# A nanobody against 4-carboxymuconolactone decarboxylase

The surface we are looking at is a patch of helices and loops on 4-carboxymuconolactone decarboxylase from Flavobacteriaceae. Our nanobody covers a charged helical stretch near the N-terminus, a helix end in mid-chain, and the C-terminal tail. Every structure and binding effect here is a model's prediction, and none is an experimental finding.

The target: MVGEDTFDRGMYVRRTVLGDAHVDRANGNKNEFNTDFQEFISHYAWGEIWTRPGLPKHSRSLITLAMLIPLNKKAEFKMHVKAAFNNGVTKDEIKEVILQSGIYCGLPAANDAMHSAEEVFTDLGIEY

The starting nanobody: EVQLVESGGGLVQAGGSLRLSCVASGINVETYALAWYRQPPGNERDWVATIIGQQTFYADSVKGRFTVSRDNAKNTLYLQMNSLEPEDTATYYCWDVDDKIWGQGTLVTVSS

Numbering runs sequentially along each chain, without an antibody scheme. The binder's CDR1 faces target Asp20 and Ala21, its CDR2 lies over Phe85 and Asn86, and its CDR3 reaches Arg25, Lys82 and Leu124. Each step mutates the reference, meaning the best binder so far.

## Around the target's Phe85 and Leu124

We begin with I52T. Binder Ile52 rests against target Lys82, Phe85 and Leu124. The mutant should bind less avidly than the reference. Threonine keeps only Phe85, and binder Asp99 loses its salt bridge to target Arg25. A smaller, polar side chain probably suits this greasy spot poorly.

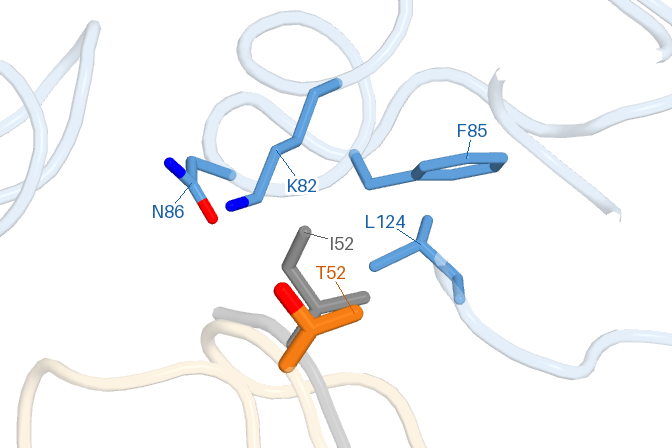
I52T beside target Lys82, Phe85, Asn86 and Leu124, with the old side chain gray, the new one orange and target residues blue. These views use one predicted model apiece and draw its polar contacts as dashes; the text goes by what most predictions agree on, which may be fewer bonds.

Next come G53R, V97I and D98T. Gly53's backbone hydrogen-bonds to target Asn86, Val97 touches Leu124, and Asp98 meets Ala21, hydrogen-bonds to Arg25 and pairs with Lys82. The prediction is that this set hurts binding badly. No reliable pose emerges, so we cannot assign blame.

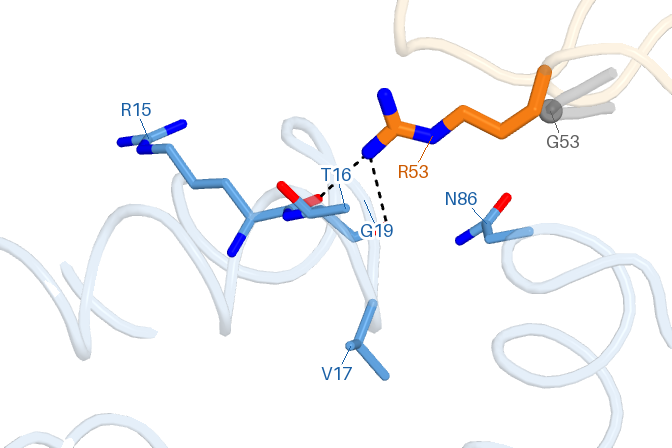
G53R near target Arg15, Thr16 and Asn86.

I52E returns to the isoleucine lying on target Lys82, Phe85 and Leu124. Here is a binder predicted to fall far short of the reference. The model cannot place it with confidence. Burying a carboxylate against nonpolar side chains is probably too costly, even with a lysine nearby.

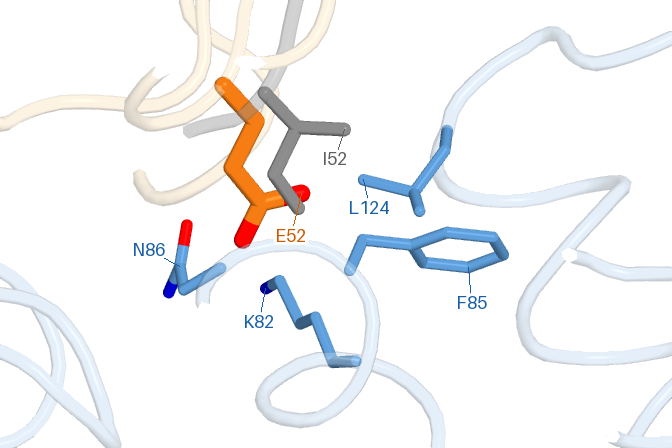
I52E among target Lys82, Phe85 and Leu124.

Now take Q55Y, A59N and D98A. Gln55 hydrogen-bonds to the target backbone at Phe85 and Val89, Ala59 grazes Glu127, and Asp98 holds Ala21, Arg25 and Lys82. This binder should bind far less avidly. Its pose is uncertain, though removing polar anchors is a plausible cause.

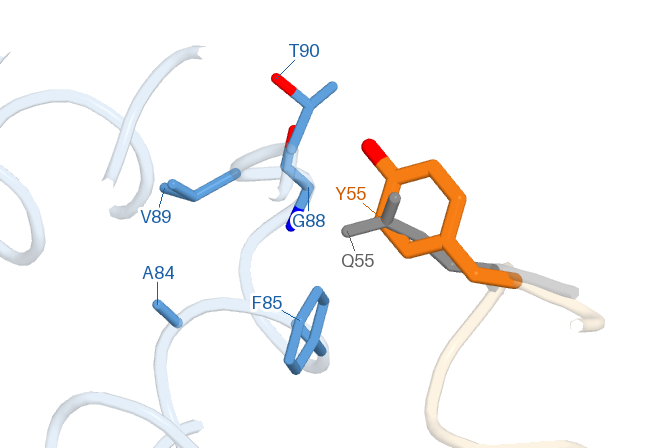
Q55Y near target Phe85, Gly88 and Val89.

V97N changes the CDR3 valine that leans on target Leu124. In the model, it seems to help binding, and it becomes the reference. Asparagine still touches Leu124. Binder Gln54 gains hydrogen bonds to target Phe85 and Asn86 and contact with Gly88, while Gln55 loses its bond to Phe85 and Asp99 its bridge to Arg25. The local contacts do not explain the gain.

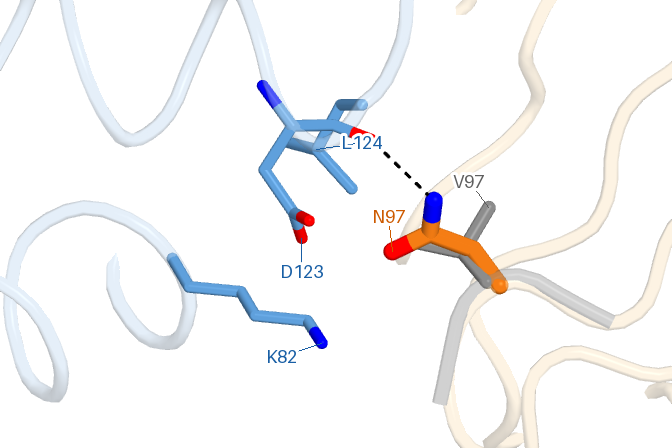
V97N beside target Lys82, Asp123 and Leu124.

## The target's Asp20 and Asn86

In CDR1 we make N28T, T31R and A33T. Asn28 skims target Asp20, Thr31 touches and hydrogen-bonds to it, and Ala33 brushes Lys82 and Leu124. This variant is predicted to outperform the reference, so all three carry forward. Arg31 forms a salt bridge and a backbone hydrogen bond with Asp20 and lies against Arg15, while Thr33 settles on Lys82. In CDR2, Gln55 regains its bond to Phe85 as Gln54 loses its hydrogen bonds. Charge pairing may contribute, but no mutation is tested alone.

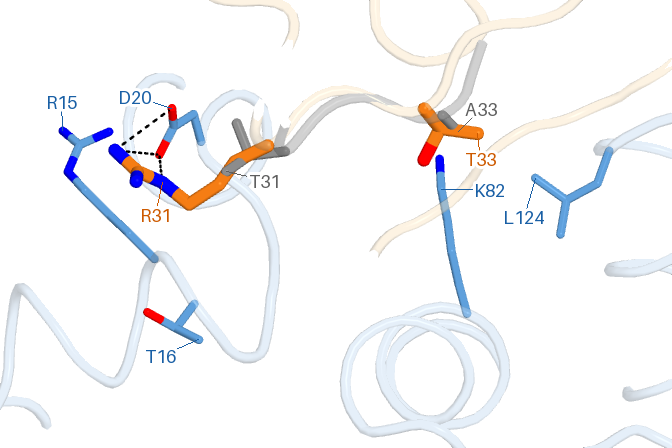
T31R and A33T with target Arg15, Asp20, Lys82 and Leu124.

Then come Y32W, G53L and K100N. Tyr32 covers target Asp20 and Ala21, Gly53 bonds to Asn86, and Lys100 now pairs with Asp123. The result should bind much less avidly than the reference. Tryptophan keeps the same partners, and leucine touches Thr16 and Asn86 without the backbone bond. Asn100 finds no steady partner. The lost polar links may outweigh the added packing.

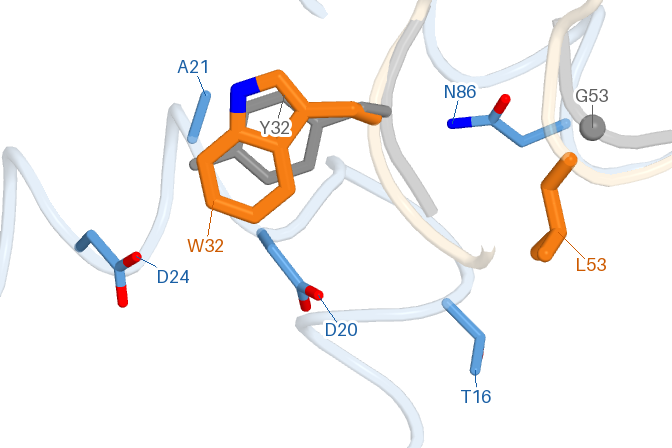
Y32W and G53L near target Thr16, Asp20, Ala21 and Asn86.

R31D reverses the charge of the arginine that touches target Arg15 and pairs with Asp20. Our computed verdict is that it seems to hurt binding. Aspartate still touches Asp20, but the salt bridge, backbone bond and Arg15 contact vanish. Acid now faces acid, so repulsion is a likely reason.

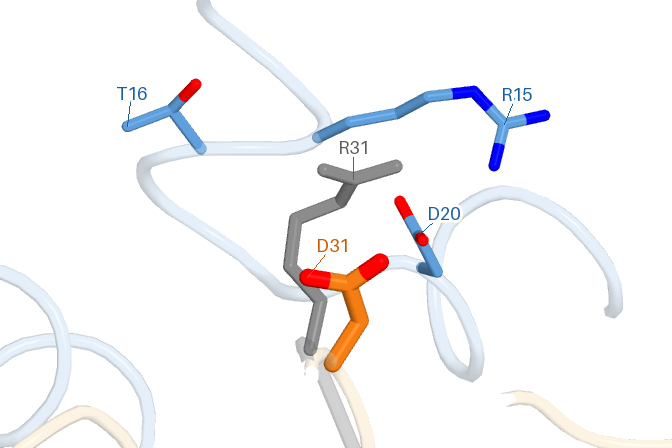
R31D with target Arg15, Thr16 and Asp20.

Consider V29I, I52V and G53I. Val29 has no steady target contact, Ile52 now touches Lys82 and Phe85, and Gly53 bonds to Asn86. This binder outperforms the reference in the prediction and replaces it. Ile29 stays out of contact, Val52 meets Phe85 and Asn86, and Ile53 packs against Thr16 and Asn86 while keeping the backbone bond. Binder Gln54 bonds to Asn86 again and Arg31 reaches Thr16, though Asp98 lets go of Arg25. The set probably makes a snugger fit around Asn86.

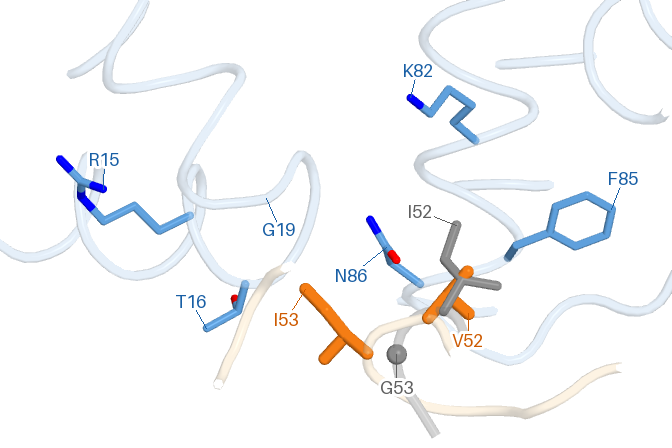
G53I and I52V near target Thr16, Phe85 and Asn86.

We move to R31I, V52P and N97T. Arg31 spans target Arg15, Thr16 and Asp20, Val52 touches Phe85 and Asn86, and Asn97 now hydrogen-bonds to the backbone of Asp123. The mutant should bind far less avidly. Ile31 merely touches Asp20, Pro52 keeps only Phe85, and Thr97 rests on Leu124. Binder Lys100 also loses Asp123. New contacts with target Lys91, Gly125 and Ile126 apparently cannot replace the missing salt bridges.

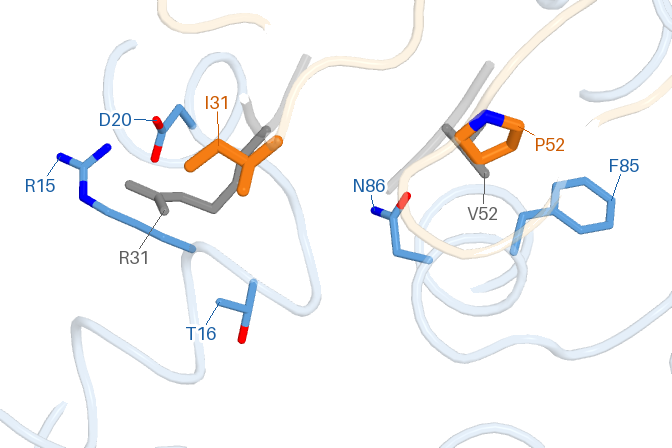
R31I and V52P near target Arg15, Asp20, Phe85 and Asn86.

The next step combines T28S, Y32Q and I53L. Thr28 grazes target Asp20, Tyr32 covers Asp20 and Ala21, and Ile53 holds Thr16 and Asn86. These seem, by prediction, to hurt binding greatly. Leucine preserves the isoleucine's contacts, but Ser28 drifts clear, Gln32 hardly reaches its partners, and binder Arg31 loses its backbone bond to Asp20. A loosened CDR1 is a plausible explanation.

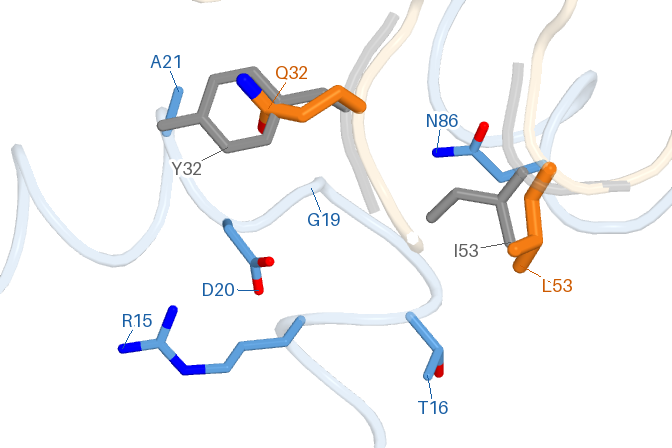
I53L and Y32Q near target Thr16, Asp20, Ala21 and Asn86.

## From the target's tail back across its helices

T50R replaces a threonine that hydrogen-bonds to the backbone of target Leu124. We get a binder expected to underperform the reference by a wide margin. It has no dependable pose, perhaps because a long, charged side chain finds no room against the tail.

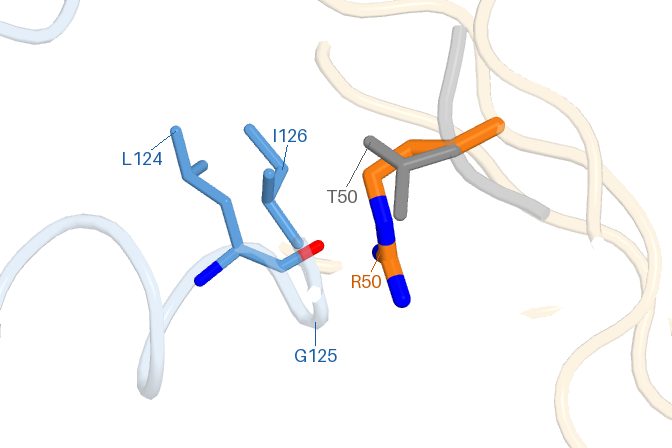
T50R beside target Leu124, Gly125 and Ile126.

Now we try I53Y, Q54Y and D98T. Ile53 holds target Thr16 and Asn86, Gln54 bonds to Asn86 and touches Asn87, and Asp98 meets Ala21 and Lys82. This version should bind much less avidly. The model settles on no arrangement, which could reflect crowding by the rings, the missing acid, or both.

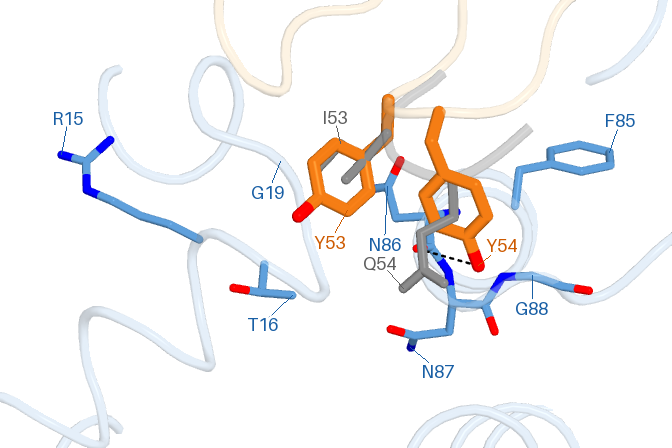
Q54Y and I53Y near target Thr16, Asn86 and Asn87.

With Y32W, V52I and F57L, we change Tyr32 on target Asp20 and Ala21, Val52 on Phe85 and Asn86, and Phe57 on Phe85 and Ile126. The modelled effect is that they seem to hurt binding. Trp32 and Leu57 keep their partners, and Ile52 touches Lys82, Phe85 and Leu124. Binder Thr33 gains a bond to Lys82, but Ile53 and Gln54 lose their hydrogen bonds to Asn86, which may account for the decline.

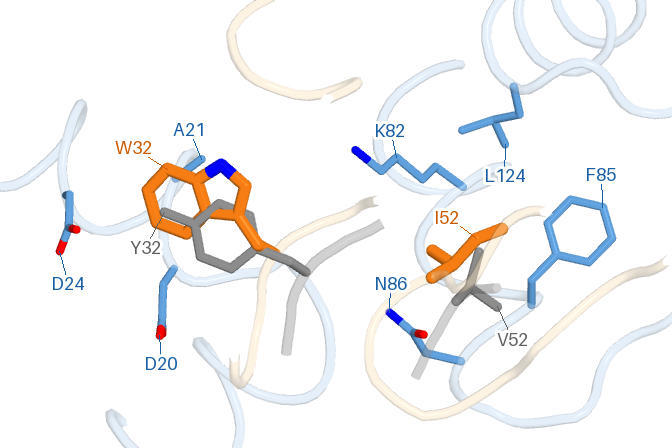
V52I and Y32W near target Asp20, Ala21, Lys82, Phe85 and Leu124.

Next are I53Y, Q55L and K100N. Ile53 holds target Thr16 and Asn86, Gln55 bonds to the backbone of Phe85 and Val89, and Lys100 pairs with Asp123. This binder is predicted to trail the reference badly. No trustworthy pose appears. Leucine cannot supply glutamine's hydrogen bonds, nor asparagine lysine's charge, but their shares are unknown.

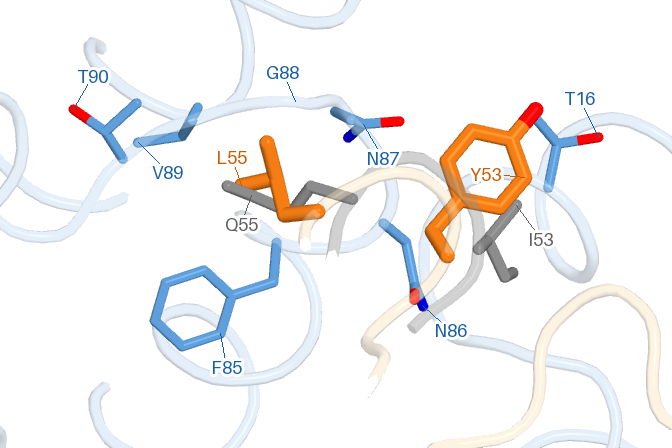
I53Y and Q55L near target Thr16, Phe85, Asn86 and Val89.

Take R31I, F57Y and D98Y. Arg31 pairs with target Asp20, Phe57 lies on Phe85 and Ile126, and Asp98 pairs with Lys82. The mutant should bind far less avidly than the reference. Its placement is unresolved, possibly because both charged anchors are gone.

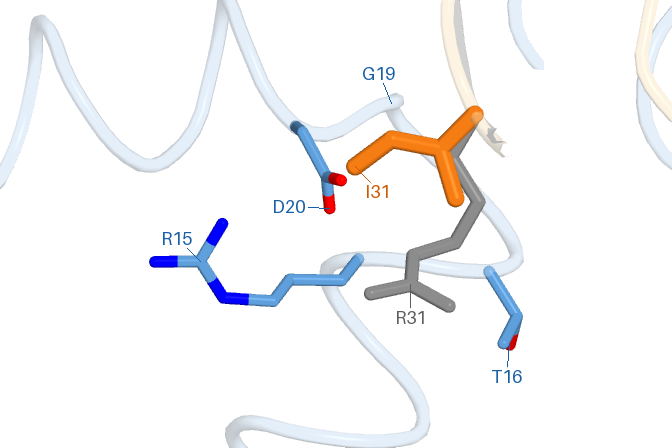
R31I near target Arg15, Thr16 and Asp20, with the variant laid onto the earlier design's pose.

We turn to T50S, Q54E and A59L. Thr50 bonds to the backbone of target Leu124, Gln54 engages Asn86 and Asn87, and Ala59 skims Glu127. Together they seem to hurt predicted binding severely. Ser50 keeps the bond and Leu59 still only skims Glu127, but Glu54 scarcely reaches Asn86. Binder Ile53 loses Thr16 and its bond to Asn86. Glutamate lacks glutamine's side-chain hydrogen-bond donor, which may help unseat the loop.

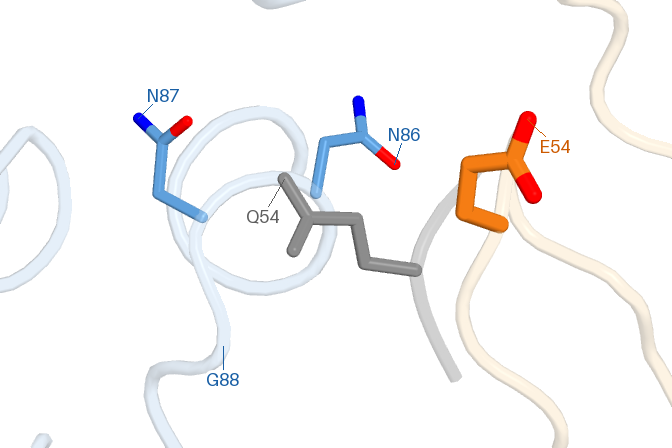
Q54E beside target Asn86, Asn87 and Gly88.

## The whole interface

The best design carries N28T, V29I, T31R, A33T, I52V, G53I and V97N. It has a confidently modelled interface and is predicted to bind far better than the starting nanobody.

Its sequence: EVQLVESGGGLVQAGGSLRLSCVASGITIERYTLAWYRQPPGNERDWVATIVIQQTFYADSVKGRFTVSRDNAKNTLYLQMNSLEPEDTATYYCWDNDDKIWGQGTLVTVSS

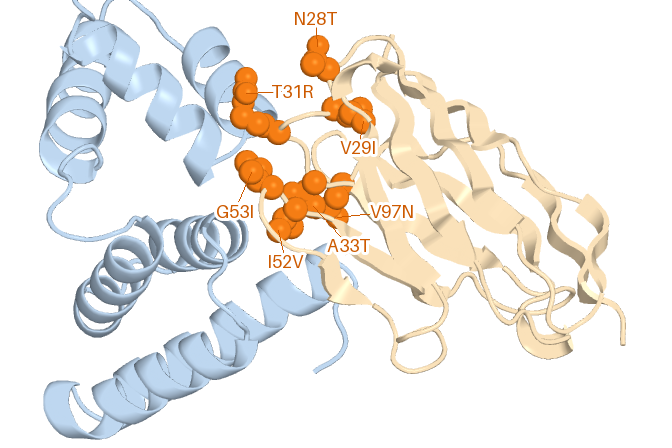
The final complex, with the target pale blue, the binder pale orange and side chains that differ from the start as orange spheres.

So what does this target want? At its Asp20, the predictions favor a positive partner, binder Arg31, with Tyr32 packed alongside. Over its Phe85 and Asn86, they favor branched nonpolar side chains, Val52 and Ile53, followed by Gln54 and Gln55 bonding to the target backbone. Along its tail, the favored design places compact, polar Thr50 and Asn97 against the backbone, with aromatic Trp47 and Phe57 on Ile126. It also keeps binder Asp98 opposite target Lys82 and binder Lys100 opposite target Asp123.

The clearest things to avoid, according to the predictions, are an acid at binder position 31, threonine or glutamate at 52, and arginine at 50. Replacing Tyr32, Gln54, Gln55, Asp98 or Lys100, or putting tyrosine at 53, also looks unfavorable, although those changes come only in groups and their individual costs remain uncertain.